# Reshaping a minibinder for a Bacillaceae phosphatase domain

The binder covers a surface made of several loops and one face of a neighbouring helix. This surface belongs to a phosphotyrosine protein phosphatase I domain-containing protein from Bacillaceae, and the 65-residue minibinder meets it with two helices.

Target sequence: MDKKNILVVCTGNTCRSPLAEAYLKKYGSEHVNVKSAGVSAAYGHAISNGSKKVLEKEGIELNHASQPLSEELIQWADEVLTMSSTHKQIVEERYPHQNVSTLQEAAGKEGHDIQDPFGGTDEEYEQTAKMIKKAVKDFLRQS

Starting binder: QSEEEREREEREFREFMFNIRSLIRLLRAEERRRGGNPNRIRYLIGMILEQIRAYLEKIRERRRQ

Here is the predicted structure of the unmutated complex.
């Protein structure tokens, strides 16, 4: 049985999408393959310290190196999940006809976008991670 | 100058312009958000400047060859 290929996308691929990747891998390992990218990411940057601290508290390891969104990643993906509606619009403009949703939409929610915690407090990172984790669990339950 | 070089240069310009427009869209979205984070705005501006610097370096390298 083939797993579903999920690509998660944010801006820099260091704060939000690595958290989503980590949670999808942890909670969906039997059902999904996961990669992450950024619409404006460089190659090879580590996960941000704020997101790393959250994952460490939860006992989750992620070997992460940032990467830009590419045609190859889009073609690999069965679904593209973005952290915000602005990211969704960006991806849709570059890659028309791709199956793109925000993570919140795919989780069946009508809530606000997942805010970028960059430059924020540890509390902001924790709040962002909590939103992402809940959305990931809801997404996997509905898949 | 070869057809392949011209096509590559055109592709590089289109990618640069797309990346700049995308970052400007993200910057405007952050500016409109209630309680917009000044550090987030500064970060996005930095990403725009890095895109410009990288593209200018590509132009400079073309002139050296």
């Amino acid at each position: 049985m083939d797993k579903k290929n999920i690509l998660v996308v944010c801006t820099g691929n260091t704060c939000r999408s690595p958290l989503a990747e980590a949670y999808l891998k942890k909670y969906g390992s039997e059902h999904v393959n996961v990669k992450s990218a950024g619409v404006s990411a460089a190659y090879g940057h580590a996960i941000s310290n704020g997101s790393k601290k959250v994952l460490e508290k939860e006992g989750i390891e992620l070997n992460h190196a940032s990467q830009p969104l590419s045609e190859e990643l889009i073609q690999w993906a069965d679904e593209v999940l973005t952290m915000s509606s602005t990211h969704k619009q960006i991806v849709e403009e570059r890659y028309p006809h791709q199956n793109v949703s925000t993570l919140q939409e795919a989780a069946g929610k009508e809530g606000h976008d997942i805010q970028d915690p960059f430059g924020g407090t540890d509390e902001e990172y924790e709040q962002t991670a909590k939103m992402i984790k809940k959305a990931v669990k809801d997404f996997l339950r509905q898949s | 100058q070869s057809e392949e070089e011209r096509e590559r240069e055109e592709r590089e310009f289109r990618e640069f312009m797309f990346n700049i427009r995308s970052l400007i869209r993200l910057l405007r979205a952050e500016e409109r958000r209630r309680g917009g984070n000044p550090n987030r705005i500064r970060y996005l501006i930095g990403m725009i400047l890095e895109q410009i610097r990288a593209y200018l370096e590509k132009i400079r390298e073309r002139r050296r060859q």

All structures here are predicted, and the binding outcomes are computed from them, not measured. Each step makes replacements in the binder and is compared with the current lead, the best design so far.

## Step 1: E15H and R33Y

What happens to binding with E15H and R33Y?

Result: It is predicted to stay put. On binder helix 1, His15 gives up a marginal contact with target Arg94. Tyr33 still rests against target Gln115 but lacks arginine's hydrogen bond, while binder Phe18 gains contact with target Glu93. Neither replacement is kept.

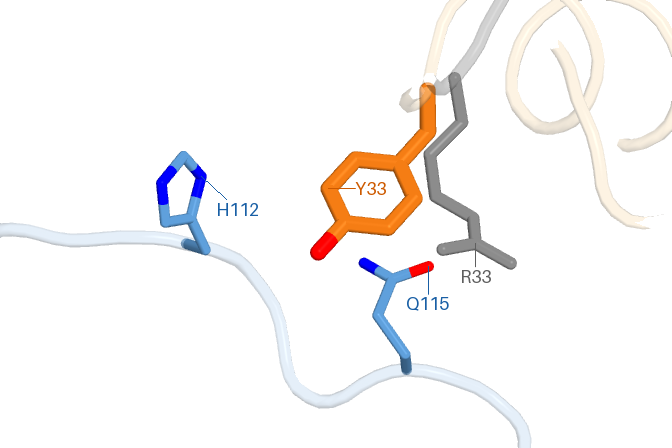
R33Y is shown near target His112 and Gln115, with the old side chain gray, the new one orange and target residues blue. Dashes in these pictures mark polar contacts in a single prediction; the text follows the consensus of the predictions, so the two can differ.

## Step 2: L26Q

Could L26Q boost affinity for the target?

Result: No, predicted binding falls. Binder Leu26, on helix 1, nestles against target Thr11, Thr86, His87 and Ile90. With glutamine the binder cannot be placed reliably, suggesting that this patch prefers a nonpolar partner. Leucine stays.

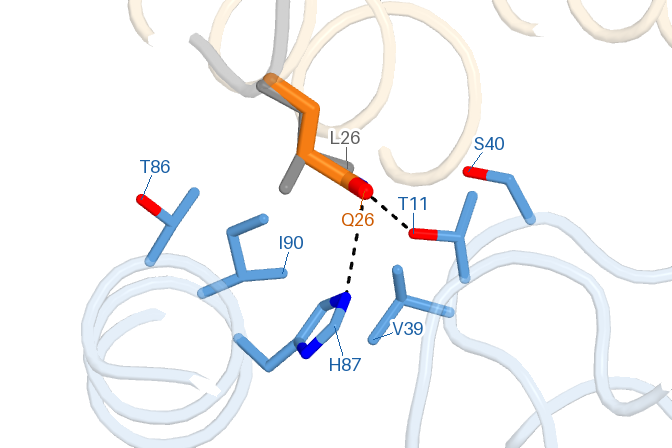
L26Q is shown among target Thr11, Thr86, His87 and Ile90.

## Step 3: F18N

Is F18N worth synthesizing for tighter binding?

Result: Probably not; predicted binding looks unchanged. Phe18 on binder helix 1 lies against target Ile90 and Arg94. Asn18 instead makes a backbone hydrogen bond with that arginine, and binder Ser22 bonds to it too, perhaps offsetting the lost packing. Phenylalanine stays.

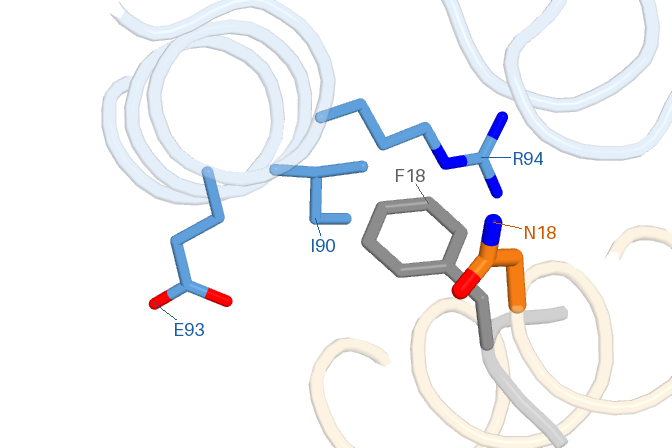
F18N appears beside target Ile90, Glu93 and Arg94.

## Step 4: R40Q

Can I order R40Q without worrying about losing binding?

Result: Yes, binding is expected to improve. Arg40 on binder helix 2 simply leans on target Asp116. Glutamine keeps that contact and adds a hydrogen bond, possibly because its shorter side chain positions a donor better. Binder Ala29 also meets target Thr86. R40Q enters the current lead.

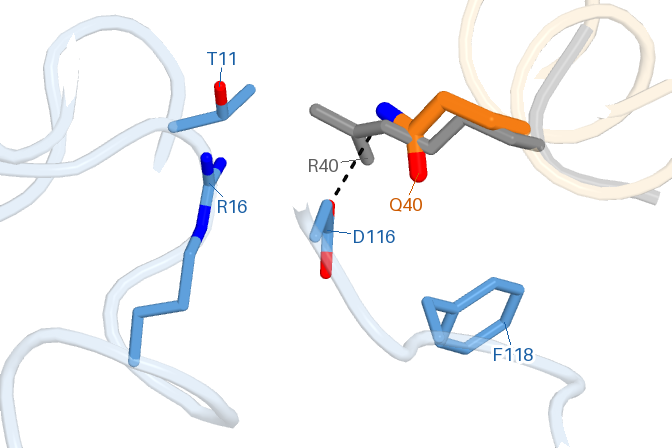
R40Q is drawn with target Thr11, Arg16, Asp116 and Phe118.

## Step 5: Q51V

Does Q51V make the binder less sticky toward the target?

Result: No, it is modelled as about equally sticky. Position 51 on binder helix 2 only grazes target Ser40 with either residue, so there seems little to lose. The replacement is dropped.

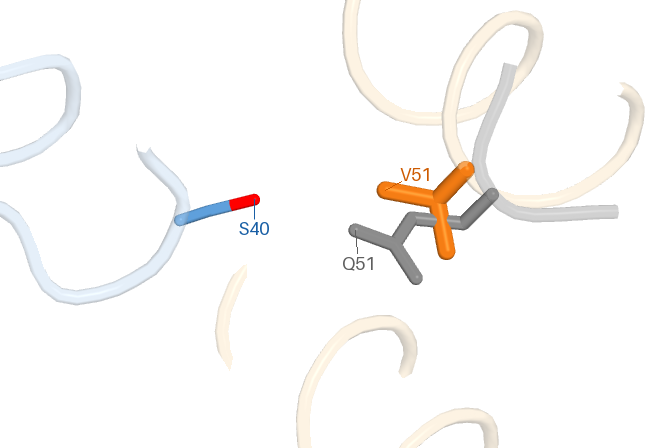
Q51V appears near target Ser40.

## Step 6: N19Y, L23Y and A29Q

What happens to binding with N19Y, L23Y and A29Q?

Result: It is predicted to fall sharply. On binder helix 1, Asn19 skims target Val39 and Arg94, Leu23 meets target Ser40, and Ala29 meets target Thr86. The variant has no dependable bound arrangement. All three replacements add bulk and may crowd the interface, but none can be singled out. None is kept.

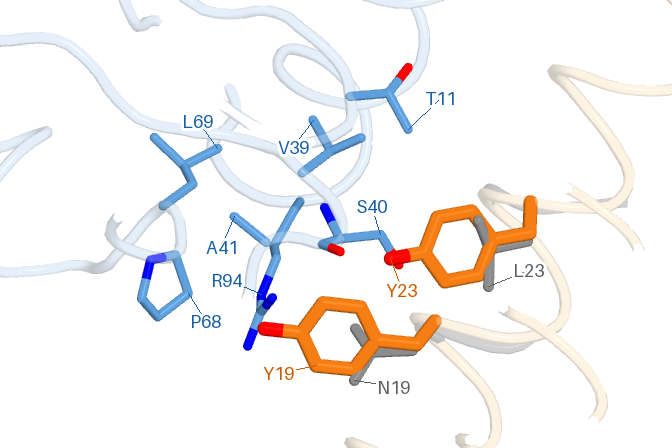
N19Y and L23Y are overlaid on the earlier design's pose near target Val39, Ser40 and Arg94.

## Step 7: Q40H

Could Q40H strengthen binding?

Result: No, computed binding stays level. Histidine on binder helix 2 still touches target Asp116 but loses the hydrogen bond. Binder Ala29 leaves target Thr86, while binder Phe18 reaches target Glu93. That hydrogen bond alone may therefore not explain step 4. Glutamine stays.

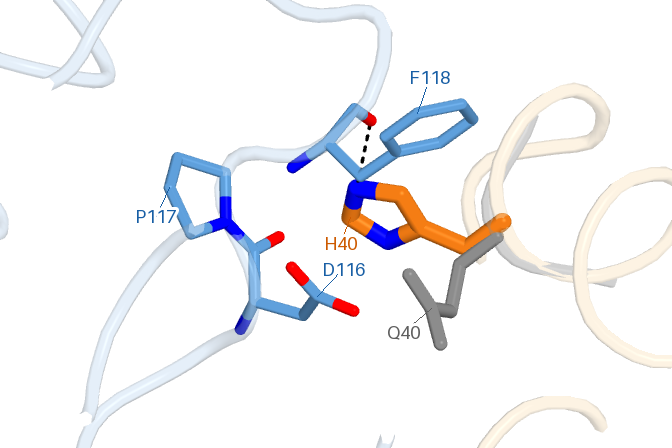
Q40H is shown beside target Asp116, Pro117 and Phe118.

## Step 8: L23F, L26D and N39H

Is the L23F, L26D and N39H variant worth making for tighter binding?

Result: No, it is predicted to bind far worse. In the current lead, both helix 1 leucines contact the target, and Asn39 on helix 2 hydrogen-bonds to the backbone of target Gly119. The variant finds no convincing fit and is discarded. Burying aspartate's charge at binder position 26 is a plausible cause, though not an isolated one.

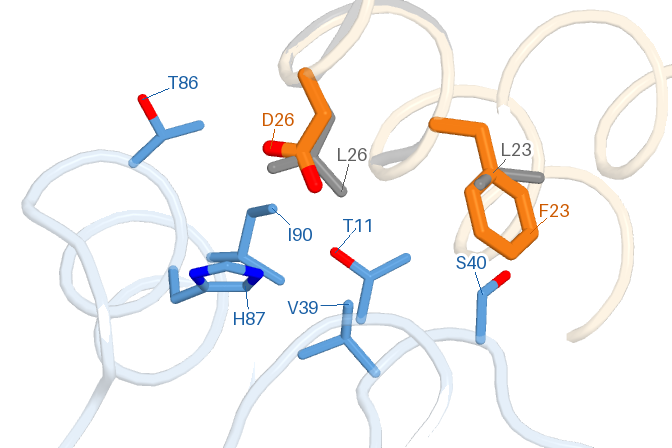
L26D and L23F are overlaid on the earlier pose near target Thr11, Ser40, His87 and Ile90.

## Step 9: N19K and R33E

Can I order N19K with R33E without sacrificing binding?

Result: Yes, predicted binding improves. On binder helix 1, the longer Lys19 reaches target Ser40 for packing and a backbone hydrogen bond, where asparagine made only glancing contacts. Binder Glu33 loses target Gln115 and sits near the like-charged target Asp113, which looks unfavorable.

Elsewhere, binder Arg34 meets target Gln115, binder Ser22 meets target Val39, and binder Arg25 trades target Thr86 for a hydrogen bond to target Gln89. The two replacements cannot be credited separately, and both join the current lead.

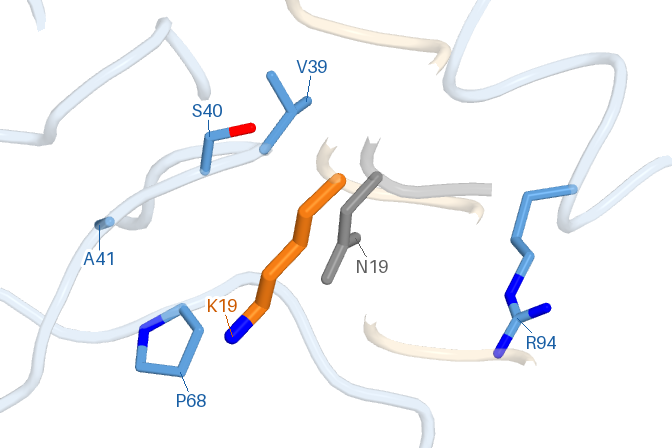
N19K is drawn with target Val39, Ser40 and Pro68.

## Step 10: L23F, Q40L and Y43D

Do L23F, Q40L and Y43D make the binder less sticky?

Result: Yes, much less sticky in the prediction, with no reliable placement. On binder helix 2, leucine cannot reproduce Gln40's hydrogen bonds to the backbone of target Asp116 and Phe118. Y43D removes a ring resting on that phenylalanine and brings negative charge toward the aspartate. L23F adds bulk by target Ser40. Any could contribute, and none is kept.

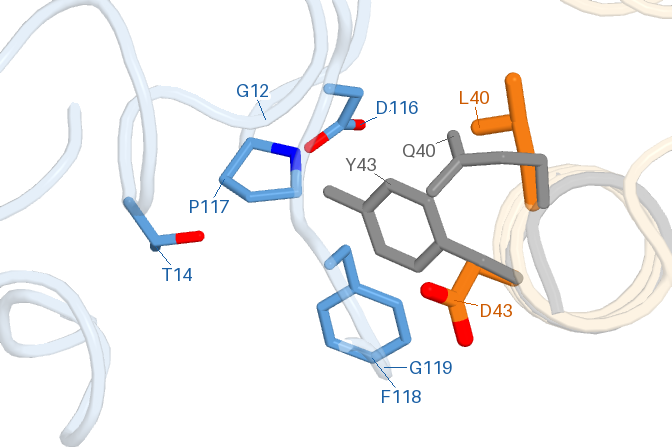
Q40L and Y43D are overlaid on the earlier pose near target Thr14, Asp116 and Phe118.

## Step 11: A29V

What does A29V do to binding?

Result: Predicted binding stays put. Although larger, valine on binder helix 1 touches target Thr86 less than alanine does. Binder Arg25 regains that threonine but loses target Gln89, and binder Glu33 no longer sits close to target Asp113. These shifts may cancel out. The current lead is unchanged.

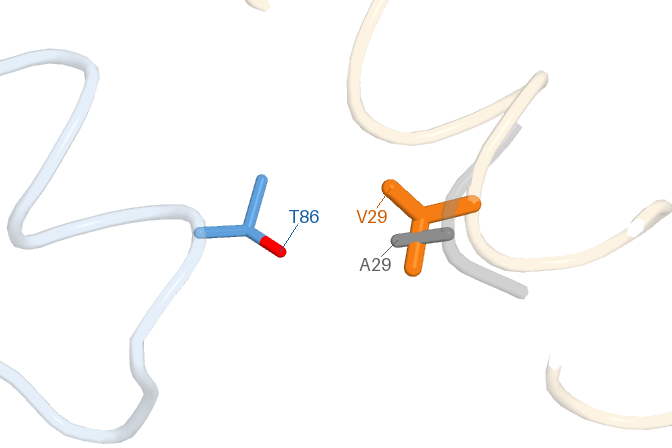
A29V appears beside target Thr86.

## Step 12: L26Q and Y43I

Could L26Q with Y43I boost affinity?

Result: No, predicted affinity drops steeply, and the binder's position becomes uncertain. L26Q again puts a polar group against the patch around target Ile90, while Y43I removes the ring contacting target Phe118. The loss exceeds that in step 2, hinting that Y43I adds harm, although the current lead also differs. Both are dropped.

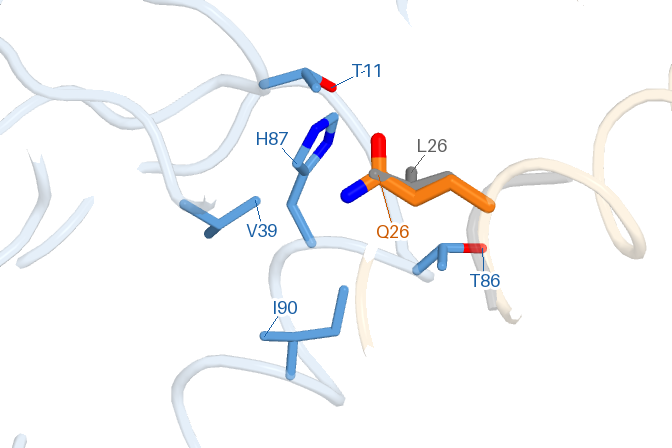
L26Q is overlaid on the earlier pose among target Thr11, Thr86, His87 and Ile90.

## Step 13: L27I, Q51H and L56R

Is the L27I, Q51H and L56R variant worth synthesizing?

Result: Yes, it is expected to bind more tightly. His51 on binder helix 2 hydrogen-bonds to the backbone of target Ser40, which glutamine only brushed. Binder positions 27 (helix 1) and 56 (helix 2) make no lasting target contact before or after. The new bond is the most visible explanation, but indirect effects remain possible. All three enter the current lead.

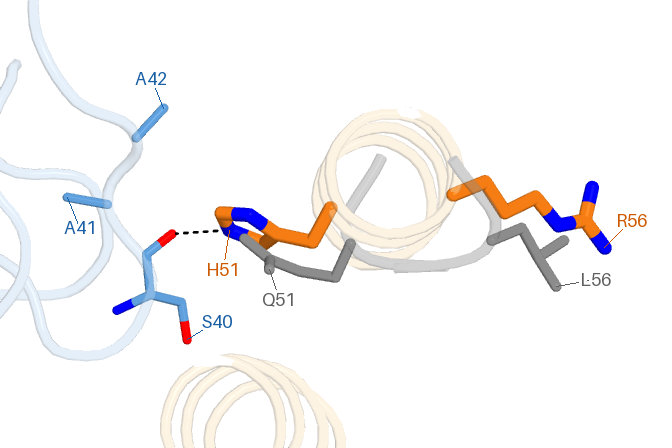
Q51H and L56R are shown with target Ser40, Ala41 and Ala42.

## Step 14: L23I and A29G

Can I order L23I with A29G and retain binding?

Result: No, computed binding drops greatly. On binder helix 1, Ile23 keeps leucine's contact with target Ser40, while Gly29 loses target Thr86. These contacts hardly explain so large a fall. Glycine and isoleucine both favor helices less than the residues they replace, which may matter. Neither is kept.

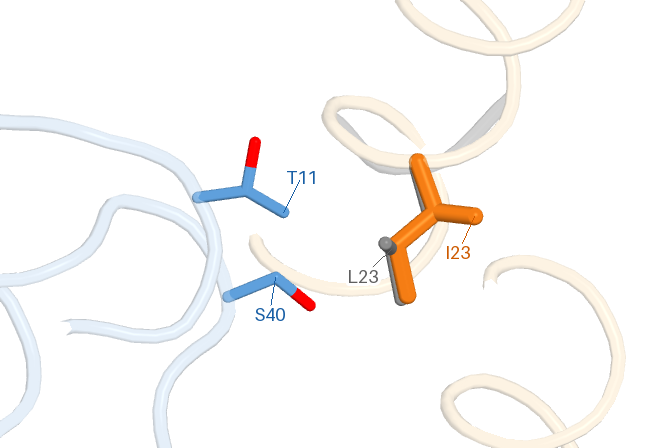
L23I is drawn beside target Thr11 and Ser40.

## Step 15: F18W, L26R and Q40D

With F18W, L26R and Q40D, does the binder become less sticky?

Result: Yes, it is modelled as far less sticky and has no trustworthy bound structure. F18W enlarges a ring lying against target Val39, Leu69, Ile90 and Arg94. L26R puts charge where leucine packs, and Q40D sets an acid beside target Asp116. Each is a plausible problem, and all are discarded.

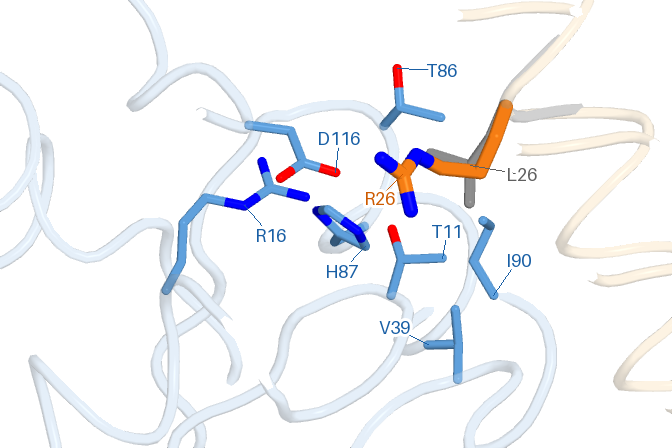
L26R is overlaid on the earlier pose near target Thr11, Arg16, His87 and Ile90.

## Step 16: L26F, A29V and Y43R

What happens to binding with L26F, A29V and Y43R?

Result: It is predicted to rise. Binder Phe26 covers the same target residues as leucine with a larger nonpolar surface. Binder Arg43 preserves tyrosine's contact with target Phe118, adding a salt bridge to target Asp116 and a hydrogen bond to target Thr14. Binder Val29, neutral alone in step 11, only skims target Thr86.

Among other shifts, binder Glu50 hydrogen-bonds to target His45, and binder Ser22 loses its packing. Better filling and charge pairing may both help. All three replacements are carried forward.

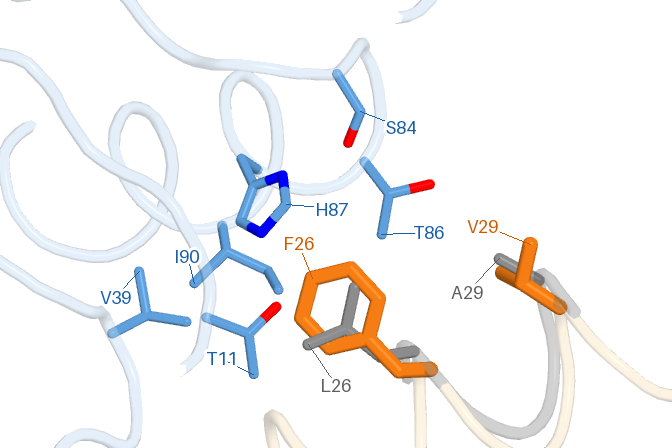
L26F and A29V are shown with target Thr11, Thr86, His87 and Ile90.

## What does this target want from a binder?

The best design comes from step 16 and is predicted to bind far better than the start. It carries N19K, L26F, L27I, A29V, R33E, R40Q, Y43R, Q51H and L56R.

Final binder: QSEEEREREEREFREFMFKIRSLIRFIRVEERERGGNPNQIRRLIGMILEHIRAYREKIRERRRQ

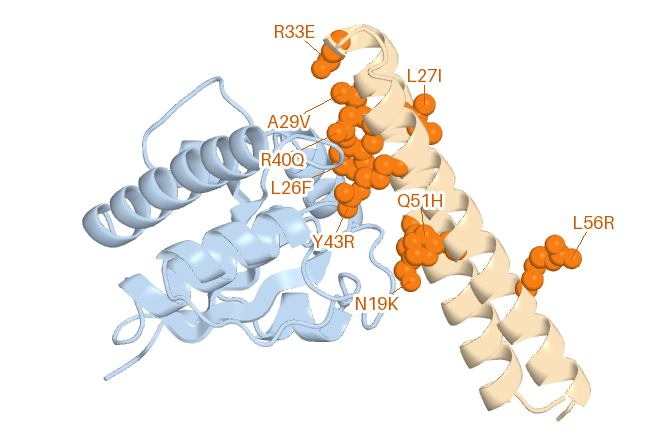
The final complex shows the target in pale blue and the binder in pale orange, with changed side chains as orange spheres.

On binder helix 1, the predictions favor leucine or phenylalanine at position 26, facing target Thr11, Thr86, His87 and Ile90. Nearby, binder Arg25 pairs with target Glu93, and binder Phe18 adds packing but tolerates asparagine. Around target Ser40, the favored design combines nonpolar binder Leu23 and Met47 with hydrogen-bonding Lys19 and His51.

On binder helix 2, the predictions favor glutamine or histidine at position 40 and, as part of a combined change, arginine at 43, facing target Asp116 and Phe118.

The clearest thing to avoid is a polar or charged residue at binder position 26. Less certainly, since they appear only in combinations, the predictions also disfavor acids facing target Asp116, aromatic rings at binder position 23 and glycine at 29.